Side-chain swaps in a minibinder against YbaZ

The target was the O(6)-alkylguanine repair protein YbaZ from Micrococcales: MEDSSAGAAAAPSGRAPDDGPAPDRALEYLDEVLAVVERVPRGRATTYGVVAEAVAAVLGRGGPRQVGTVLARAGSGVPWWRVVNAAGSPPGHHLDRALDELRAEGCPLSADGLRVDLRRAGWEPWEDEPQGR

The starting design was a 92-residue minibinder: RRRELEEELERELSPEAREALRRFKRKMRELREELKRSGGGKSKEAKEIVDDFWIDYFWELVEIVKSESPELIDLLEEVFDEEFEEVIEVIF

Modelled complex:
């Protein structure tokens, strides 16, 4: 897959692997969220909102809450610790684990070490370096 | 109806998952009261507060429940989408 949303934006295939009832739409959303999160580079981070925008550009639906739910349900195989809230905070019940992973990757953290420094570490999936933001 | 679905969840969940559910419900109530005191307001900040709450507390609940029965996660989402709509009425 191109690391852009362009390939899935038009849903040109129209065919999911299993084009059945409503659960297929949930699985489609789950797969797209995981695909975006897998692209976050080591030592970088993004937000639930940015992931949600990237997925919505492809599927036309979803928001930060739905991204968080996907990561809770199925995120163990992707770098879920690289996705934080708008303030840079990892999920509270996994805070220590997420910060340990981020430190091990050399991800810039805030002065108190409790949040990602998104000015330095931020990543957006539809472009390589959106520095003018 | 939501109450019936919540009672089904509590009956089916393990003690650990039930405690996580009670914690989530308590925090949802606290959030609702805080937003009412502040006047609610339709703002990006209020929406972020609600989203952060969901991610912080619902994630834990989902992880506990998914080890028992993944199909209960759909019921969880259905139940708490309705609760979230009530919070939205406070802030939107």
């Amino acid at each position: 897959m191109e690391d852009s949303s362009a390939g899935a934006a038009a849903a040109p295939s129209g065919r999911a692997p299993d084009d059945g009832p409503a659960p297929d739409r949930a699985l489609e959303y789950l797969d797209e969220v995981l695909a975006v999160v897998e692209r976050v580079p080591r030592g970088r981070a993004t937000t639930y909102g940015v992931v949600a925008e990237a997925v919505a550009a492809v599927l036309g639906r979803g928001g930060p809450r739905q991204v968080g739910t996907v990561l809770a349900r199925a995120g163990s195989g992707v770098p879920w610790w690289r996705v934080v809230n708008a303030a840079g905070s990892p999920p509270g019940h996994h805070l220590d684990r997420a910060l340990d992973e981020l430190r091990a990757e050399g991800c810039p953290l805030s002065a108190d070490g409790l949040r990602v420094d998104l000015r330095r570490a931020g990543w957006e999936p539809w472009e390589d370096e959106p520095q003018g933001r | 109806r939501r109450r019936e679905l919540e009672e089904e969840l509590e009956r089916e969940l393990s003690p650990e998952a039930r405690e996580a559910l009670r914690r989530f419900k308590r925090k949802m109530r606290e959030l609702r009261e805080e937003l009412k005191r502040s006047g609610g307001g339709k703002s990006k900040e209020a929406k972020e507060i609600v989203d952060d709450f969901w991610i912080d507390y619902f994630w834990e609940l989902v992880e506990i429940v998914k080890s028992e029965s993944p199909e209960l996660i759909d019921l969880l989402e259905e139940v708490f989408d309705e609760e979230f709509e009530e919070v939205i009425e406070v802030i939107f």

The site combined helical target residues, including Y48, P64, R65, T69, L71, A72 and R73, with loop residues from N85 to H94. The binder's third helix ran across both parts, setting W59 against target Y48, L71, A72, W80 and P91, while its fourth helix met target R65, T69 and R73. All structures and effects on binding described here are computed predictions, not measurements.

The first step introduced D51P, and the predicted interaction weakened sharply. Binder D51, in helix 3, had rested against target P64 and formed a salt bridge with target R65. With proline there, the binder could not be placed reliably on the target. Proline removes both the charge and a backbone hydrogen-bond donor, so it may have disturbed the helix as well as the bridge.

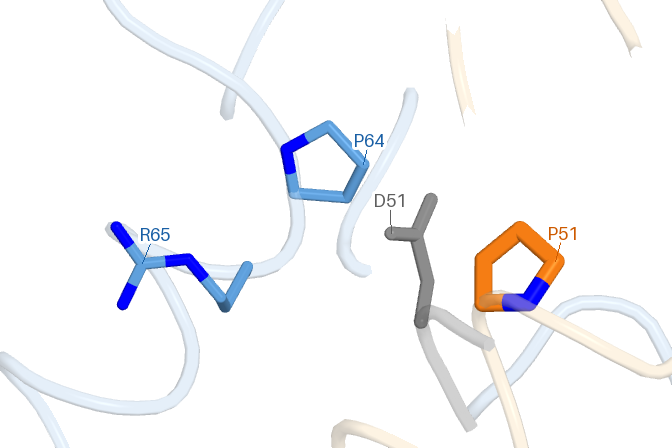
D51P beside target P64 and R65, with the old side chain in gray, the new one in orange and target residues in blue. The close-ups each come from a single predicted structure, whose polar contacts are dashed; the text counts only contacts that most of the models share.

With E63K/I73K, the binder was predicted to hold the target far less firmly. Binder E63 in helix 3 had hydrogen-bonded to target H94, and binder I73 in helix 4 had leaned on target R73. No dependable bound arrangement emerged. Added positive charge near an arginine was a plausible cause, though the two swaps could not be judged separately.

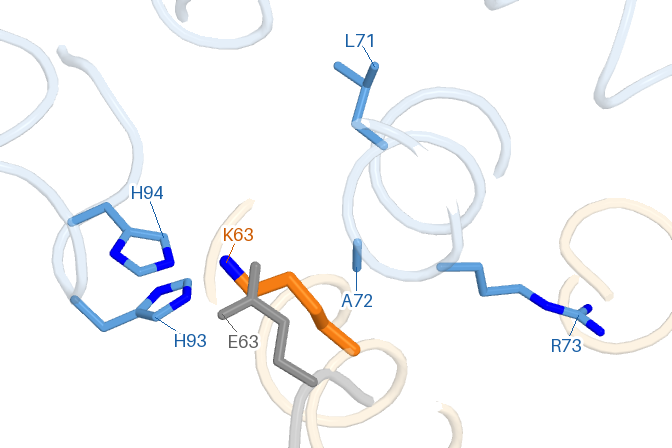
E63K, overlaid on the earlier pose, near target R73, H93 and H94.

Carrying F58N/E60S in helix 3, the binder formed a weaker modelled interaction than the starting design. Binder N58 hydrogen-bonded to target T69, which the phenylalanine had only grazed, and S60 kept the contact with target H93. Elsewhere, binder D74 lost its salt bridge to target R73, and binder W59 traded packing against target Y48 for a hydrogen bond. The new bonds apparently did not repay the losses.

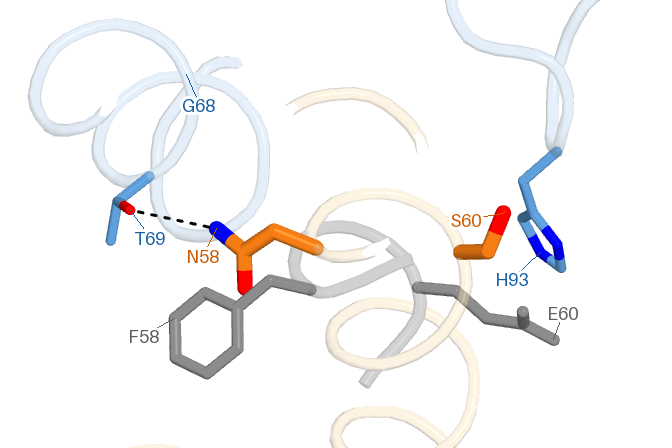
F58N/E60S with target G68, T69 and H93.

Once D81N was introduced, the predicted interaction strengthened. The aspartate in helix 4 had hardly reached target R65, whereas the asparagine hydrogen-bonded to it. Binder E77 also exchanged its salt bridge with target R73 for a hydrogen bond to target T69. An acid might seem the natural partner for arginine, but here geometry may have mattered more than charge. This became the best design so far, and D81N was carried forward.

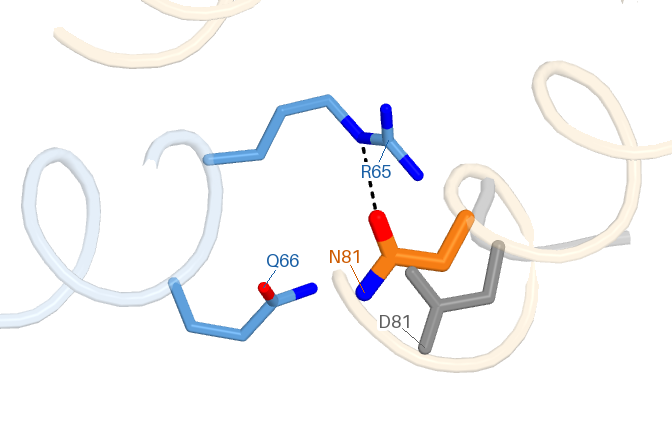
D81N near target R65 and Q66, with the old binder overlaid on the new pose.

With W59Y, the modelled binder held the target less firmly than the D81N design. The tyrosine in helix 3 kept the tryptophan's contacts with target Y48, L71, A72 and P91 and added H93. However, binder D51 and V62 stopped packing against target R65 and R73, respectively. The smaller ring may have changed how the helix sat in this design, and the swap was dropped.

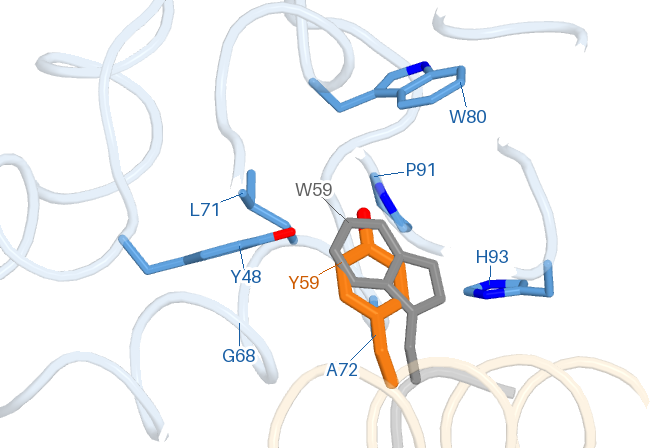
W59Y among target Y48, L71, A72, P91 and H93.

Carrying K66Y, the binder formed a far weaker predicted interaction than the best design so far. Binder K66 in helix 3 had lain along target R73 and hydrogen-bonded to the backbone of target A72. Tyrosine found no lasting contact, and binder E77 and E85 lost polar links to target T69 and R65. A flexible chain ending in an amine probably reached the backbone carbonyl in a way the rigid ring could not.

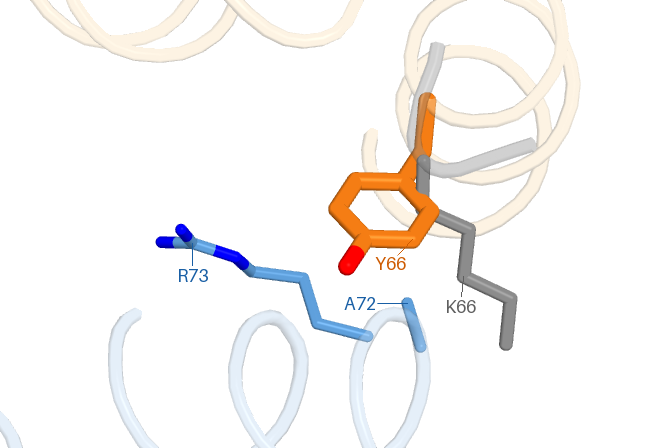
K66Y beside target A72 and R73.

Once I55L was introduced in helix 3, the computed interaction weakened. Isoleucine had touched target Y48, P64, R65 and G68, while leucine reached only Y48. New hydrogen bonds from binder W54 to target T69 and the R65 backbone did not compensate. The two side chains are equal in size but branch at different carbons, which suggested that shape mattered here.

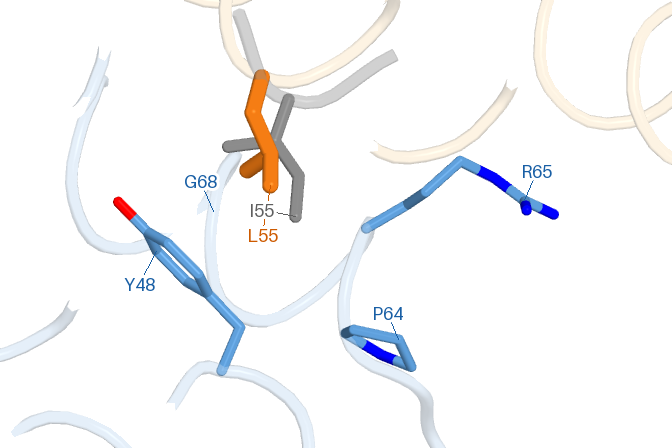
I55L with target Y48, P64, R65 and G68.

With K66S/I73L, the binder was expected to hold the target much less firmly. Binder S66 lost the lysine's contacts with target A72 and R73, and binder L73 only brushed that arginine. Binder E77 regained its bridge to target R73 but left target T69, and binder N81 lost its bond to target R65. Serine was probably too short to replace lysine, although either swap could have contributed.

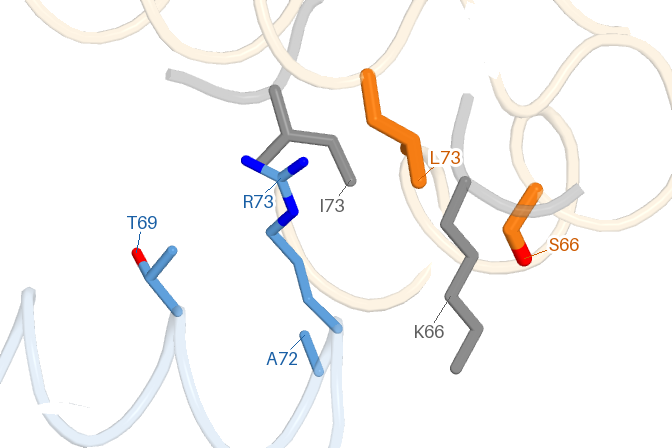
K66S/I73L near target T69, A72 and R73.

Carrying E8K, the binder formed a predicted interaction that roughly matched the best design so far. Position 8 lay in helix 1, where neither side chain kept in touch with the target, which probably explained why a charge reversal mattered so little. The swap was not kept.

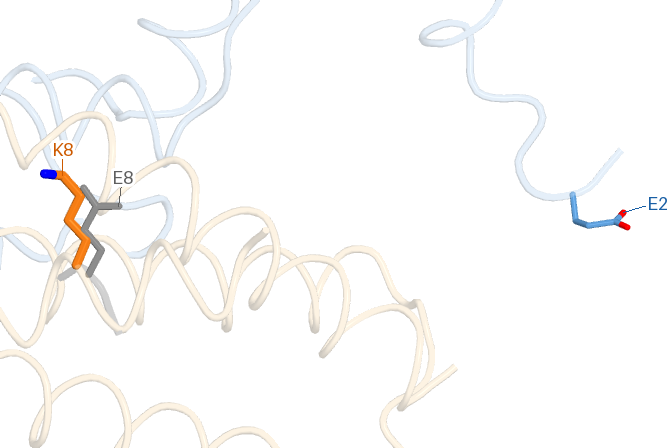
E8K shown with target E2.

Once D51E was introduced, the modelled interaction strengthened. Glutamate preserved the salt bridge and packing with target R65 and also lay against target P64, which aspartate no longer did in the D81N design. Its extra methylene presumably supplied reach without sacrificing charge. The best design so far now carried D51E/D81N.

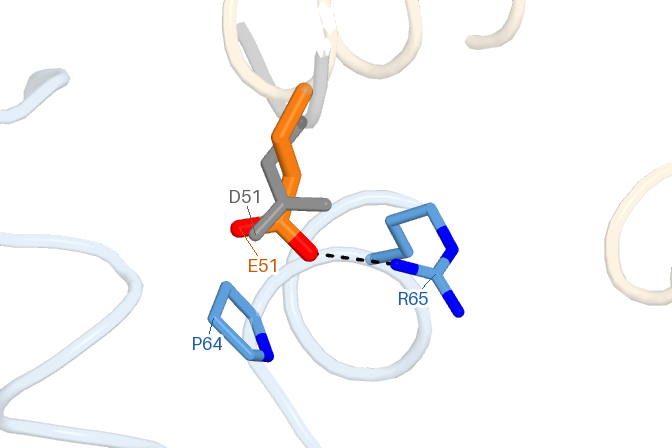
D51E beside target P64 and R65.

With L21F/W59Y, the binder was predicted to hold the target more firmly. Binder position 21, in helix 2, had no persistent target contact before or after. Binder Y59 met target L71, A72, P91 and H93 but gave up Y48, while binder F58 settled against target T69 as binder E77 left it.

W59Y alone had lowered predicted binding, and the contacts did not explain the reversal. F21 might have adjusted the binder's internal packing, but E51 was also new since that attempt, so no single swap could take the credit. Both L21F and W59Y were carried forward.

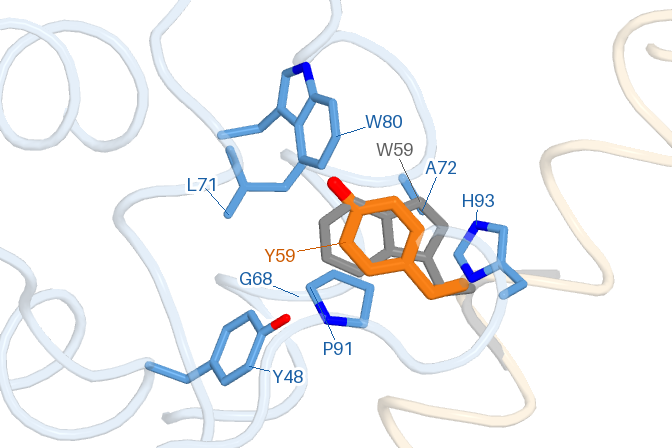
W59Y, from L21F/W59Y, among target Y48, L71, A72, P91 and H93.

Carrying I55F, the binder formed a far weaker computed interaction than this new best design, and its placement became uncertain. Isoleucine had fitted against target Y48, P64 and R65, where an aromatic ring was probably too bulky. Together with I55L, this step suggested that being hydrophobic was not enough at this position.

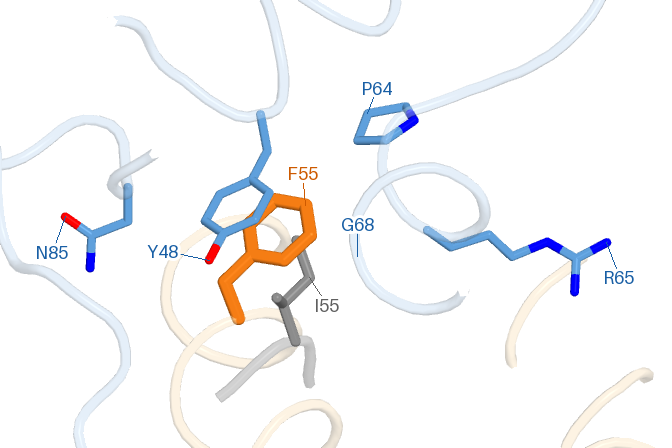
I55F near target Y48, P64, R65 and N85.

Once W54F was introduced in helix 3, the predicted interaction weakened. Tryptophan had rested on target R65, and phenylalanine touched both that residue and target T69. Binder E77 and E85 gained contacts too, but binder E63 lost its hydrogen bond to target H94. The contacts gave a mixed picture, though the broader tryptophan ring may have been a better surface for arginine.

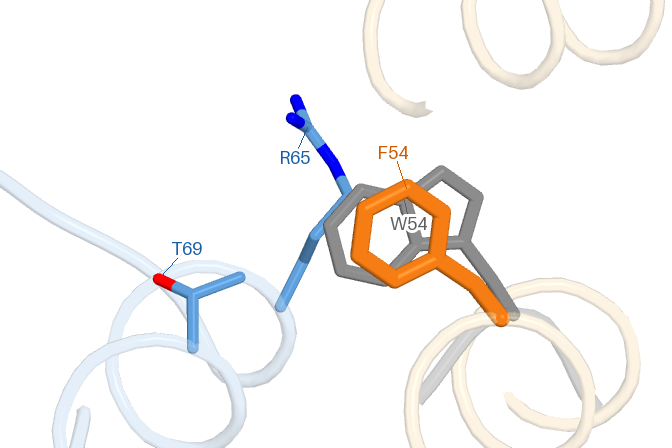
W54F beside target R65 and T69.

With E48Q/W54F, the modelled binder held the target less firmly than the best design so far. Binder Q48 in helix 3 made fuller contact with target A86 than glutamate had, and binder E85 bridged to target R65, but F54 only skimmed that arginine. The outcome resembled W54F alone, so the glutamine offered no evident rescue.

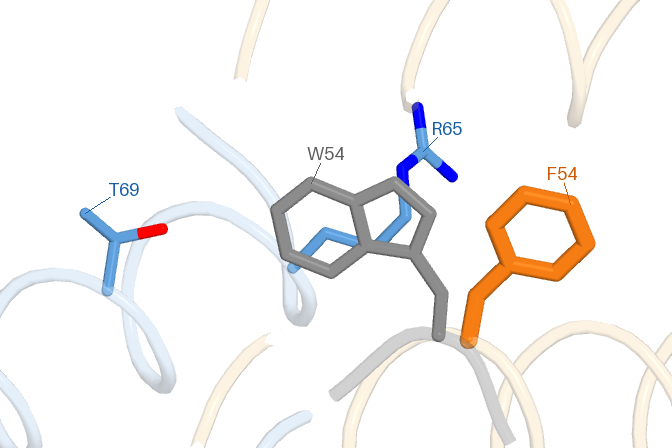
W54F, from E48Q/W54F, with target R65 and T69.

Carrying E63D, the binder formed a computed interaction about equal to that of the best design so far. Aspartate retained the contact with target H93 and the hydrogen bond to target H94, although binder K66 lost its bond to the backbone of target R73. Either acid seemed able to serve the histidines, and E63 stayed.

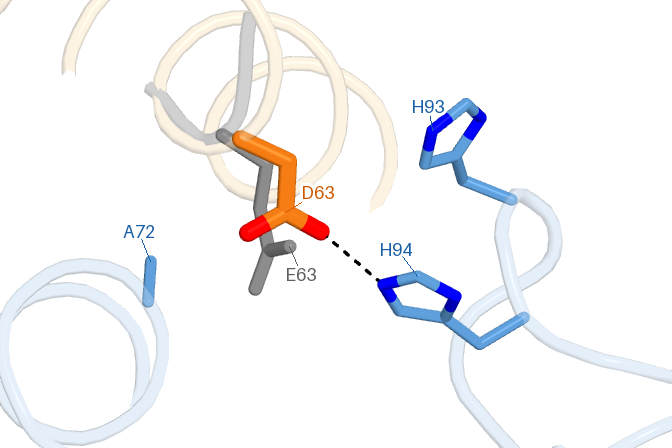
E63D near target A72, H93 and H94.

Once E45R/W54F was introduced, the predicted interaction weakened greatly. Neither residue at binder position 45, in helix 3, engaged the target consistently, and F54 again scarcely met target R65. The contacts did not explain why the loss exceeded that of W54F alone. The charge reversal may have acted indirectly.

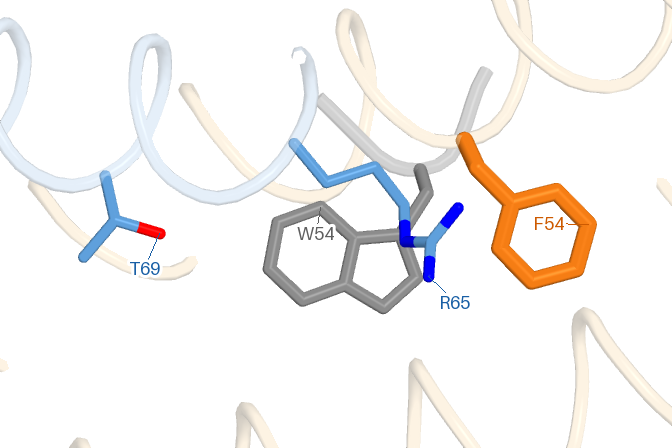
W54F, from E45R/W54F, with target R65 and T69.

With E63R, the binder was expected to hold the target far less firmly. Glutamate had lain against target H93 and hydrogen-bonded to target H94, whereas the arginine variant had no trustworthy placement. Alongside the tolerated aspartate and the poor showing of E63K/I73K, this suggested that the position suited an acid and not a long, positive side chain.

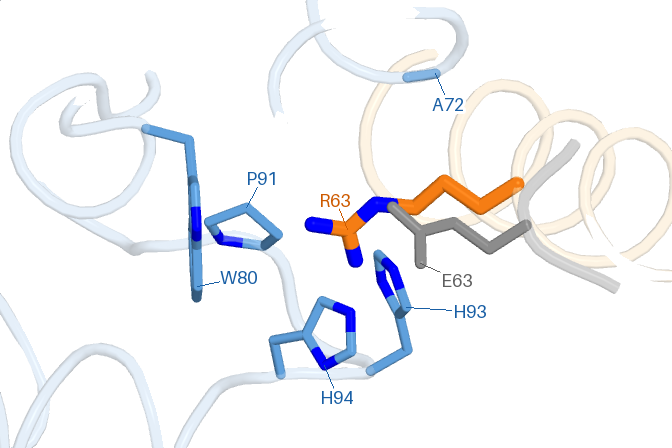
E63R, overlaid on the earlier pose, near target W80, P91, H93 and H94.

The best design overall carried L21F/D51E/W59Y/D81N: RRRELEEELERELSPEAREAFRRFKRKMRELREELKRSGGGKSKEAKEIVEDFWIDYFYELVEIVKSESPELIDLLEEVFNEEFEEVIEVIF

Its interface was modelled with confidence, and its predicted binding was far better than that of the starting design.

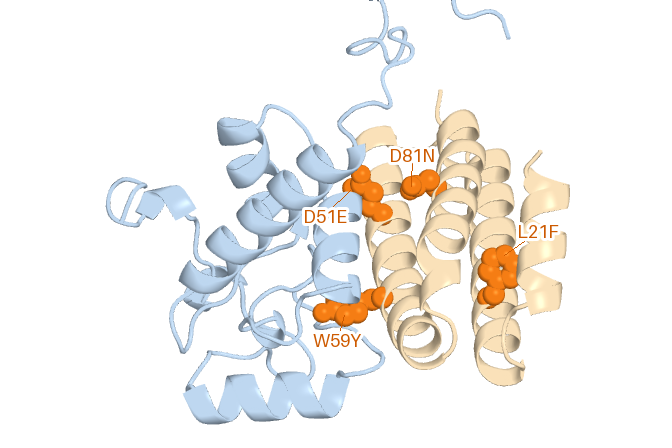
The whole final complex, with the target in pale blue, the binder in pale orange and the L21F/D51E/W59Y/D81N side chains as orange spheres.

The predictions favored a binder whose third helix spanned the site, supported by the fourth. Around target Y48, P64 and R65, they preferred glutamate at binder position 51, tryptophan at 54, isoleucine at 55 and a hydrogen-bonding asparagine at 81. Target H93 and H94 were best met by an acid at binder position 63, and the backbone of target A72 and R73 by lysine at 66. Binder position 59 supplied an aromatic ring for target L71, A72 and P91, with tyrosine favored only in the design that also had F21 and E51. Binder V62, I73, D74 and E77 surrounded target R73 with hydrophobic and acidic groups, though none was tested alone.

The predictions argued against proline at binder position 51, a smaller ring at 54, altered branching or extra bulk at 55, positive charge at 63, and side chains at 66 that gave up the bond to the target's backbone.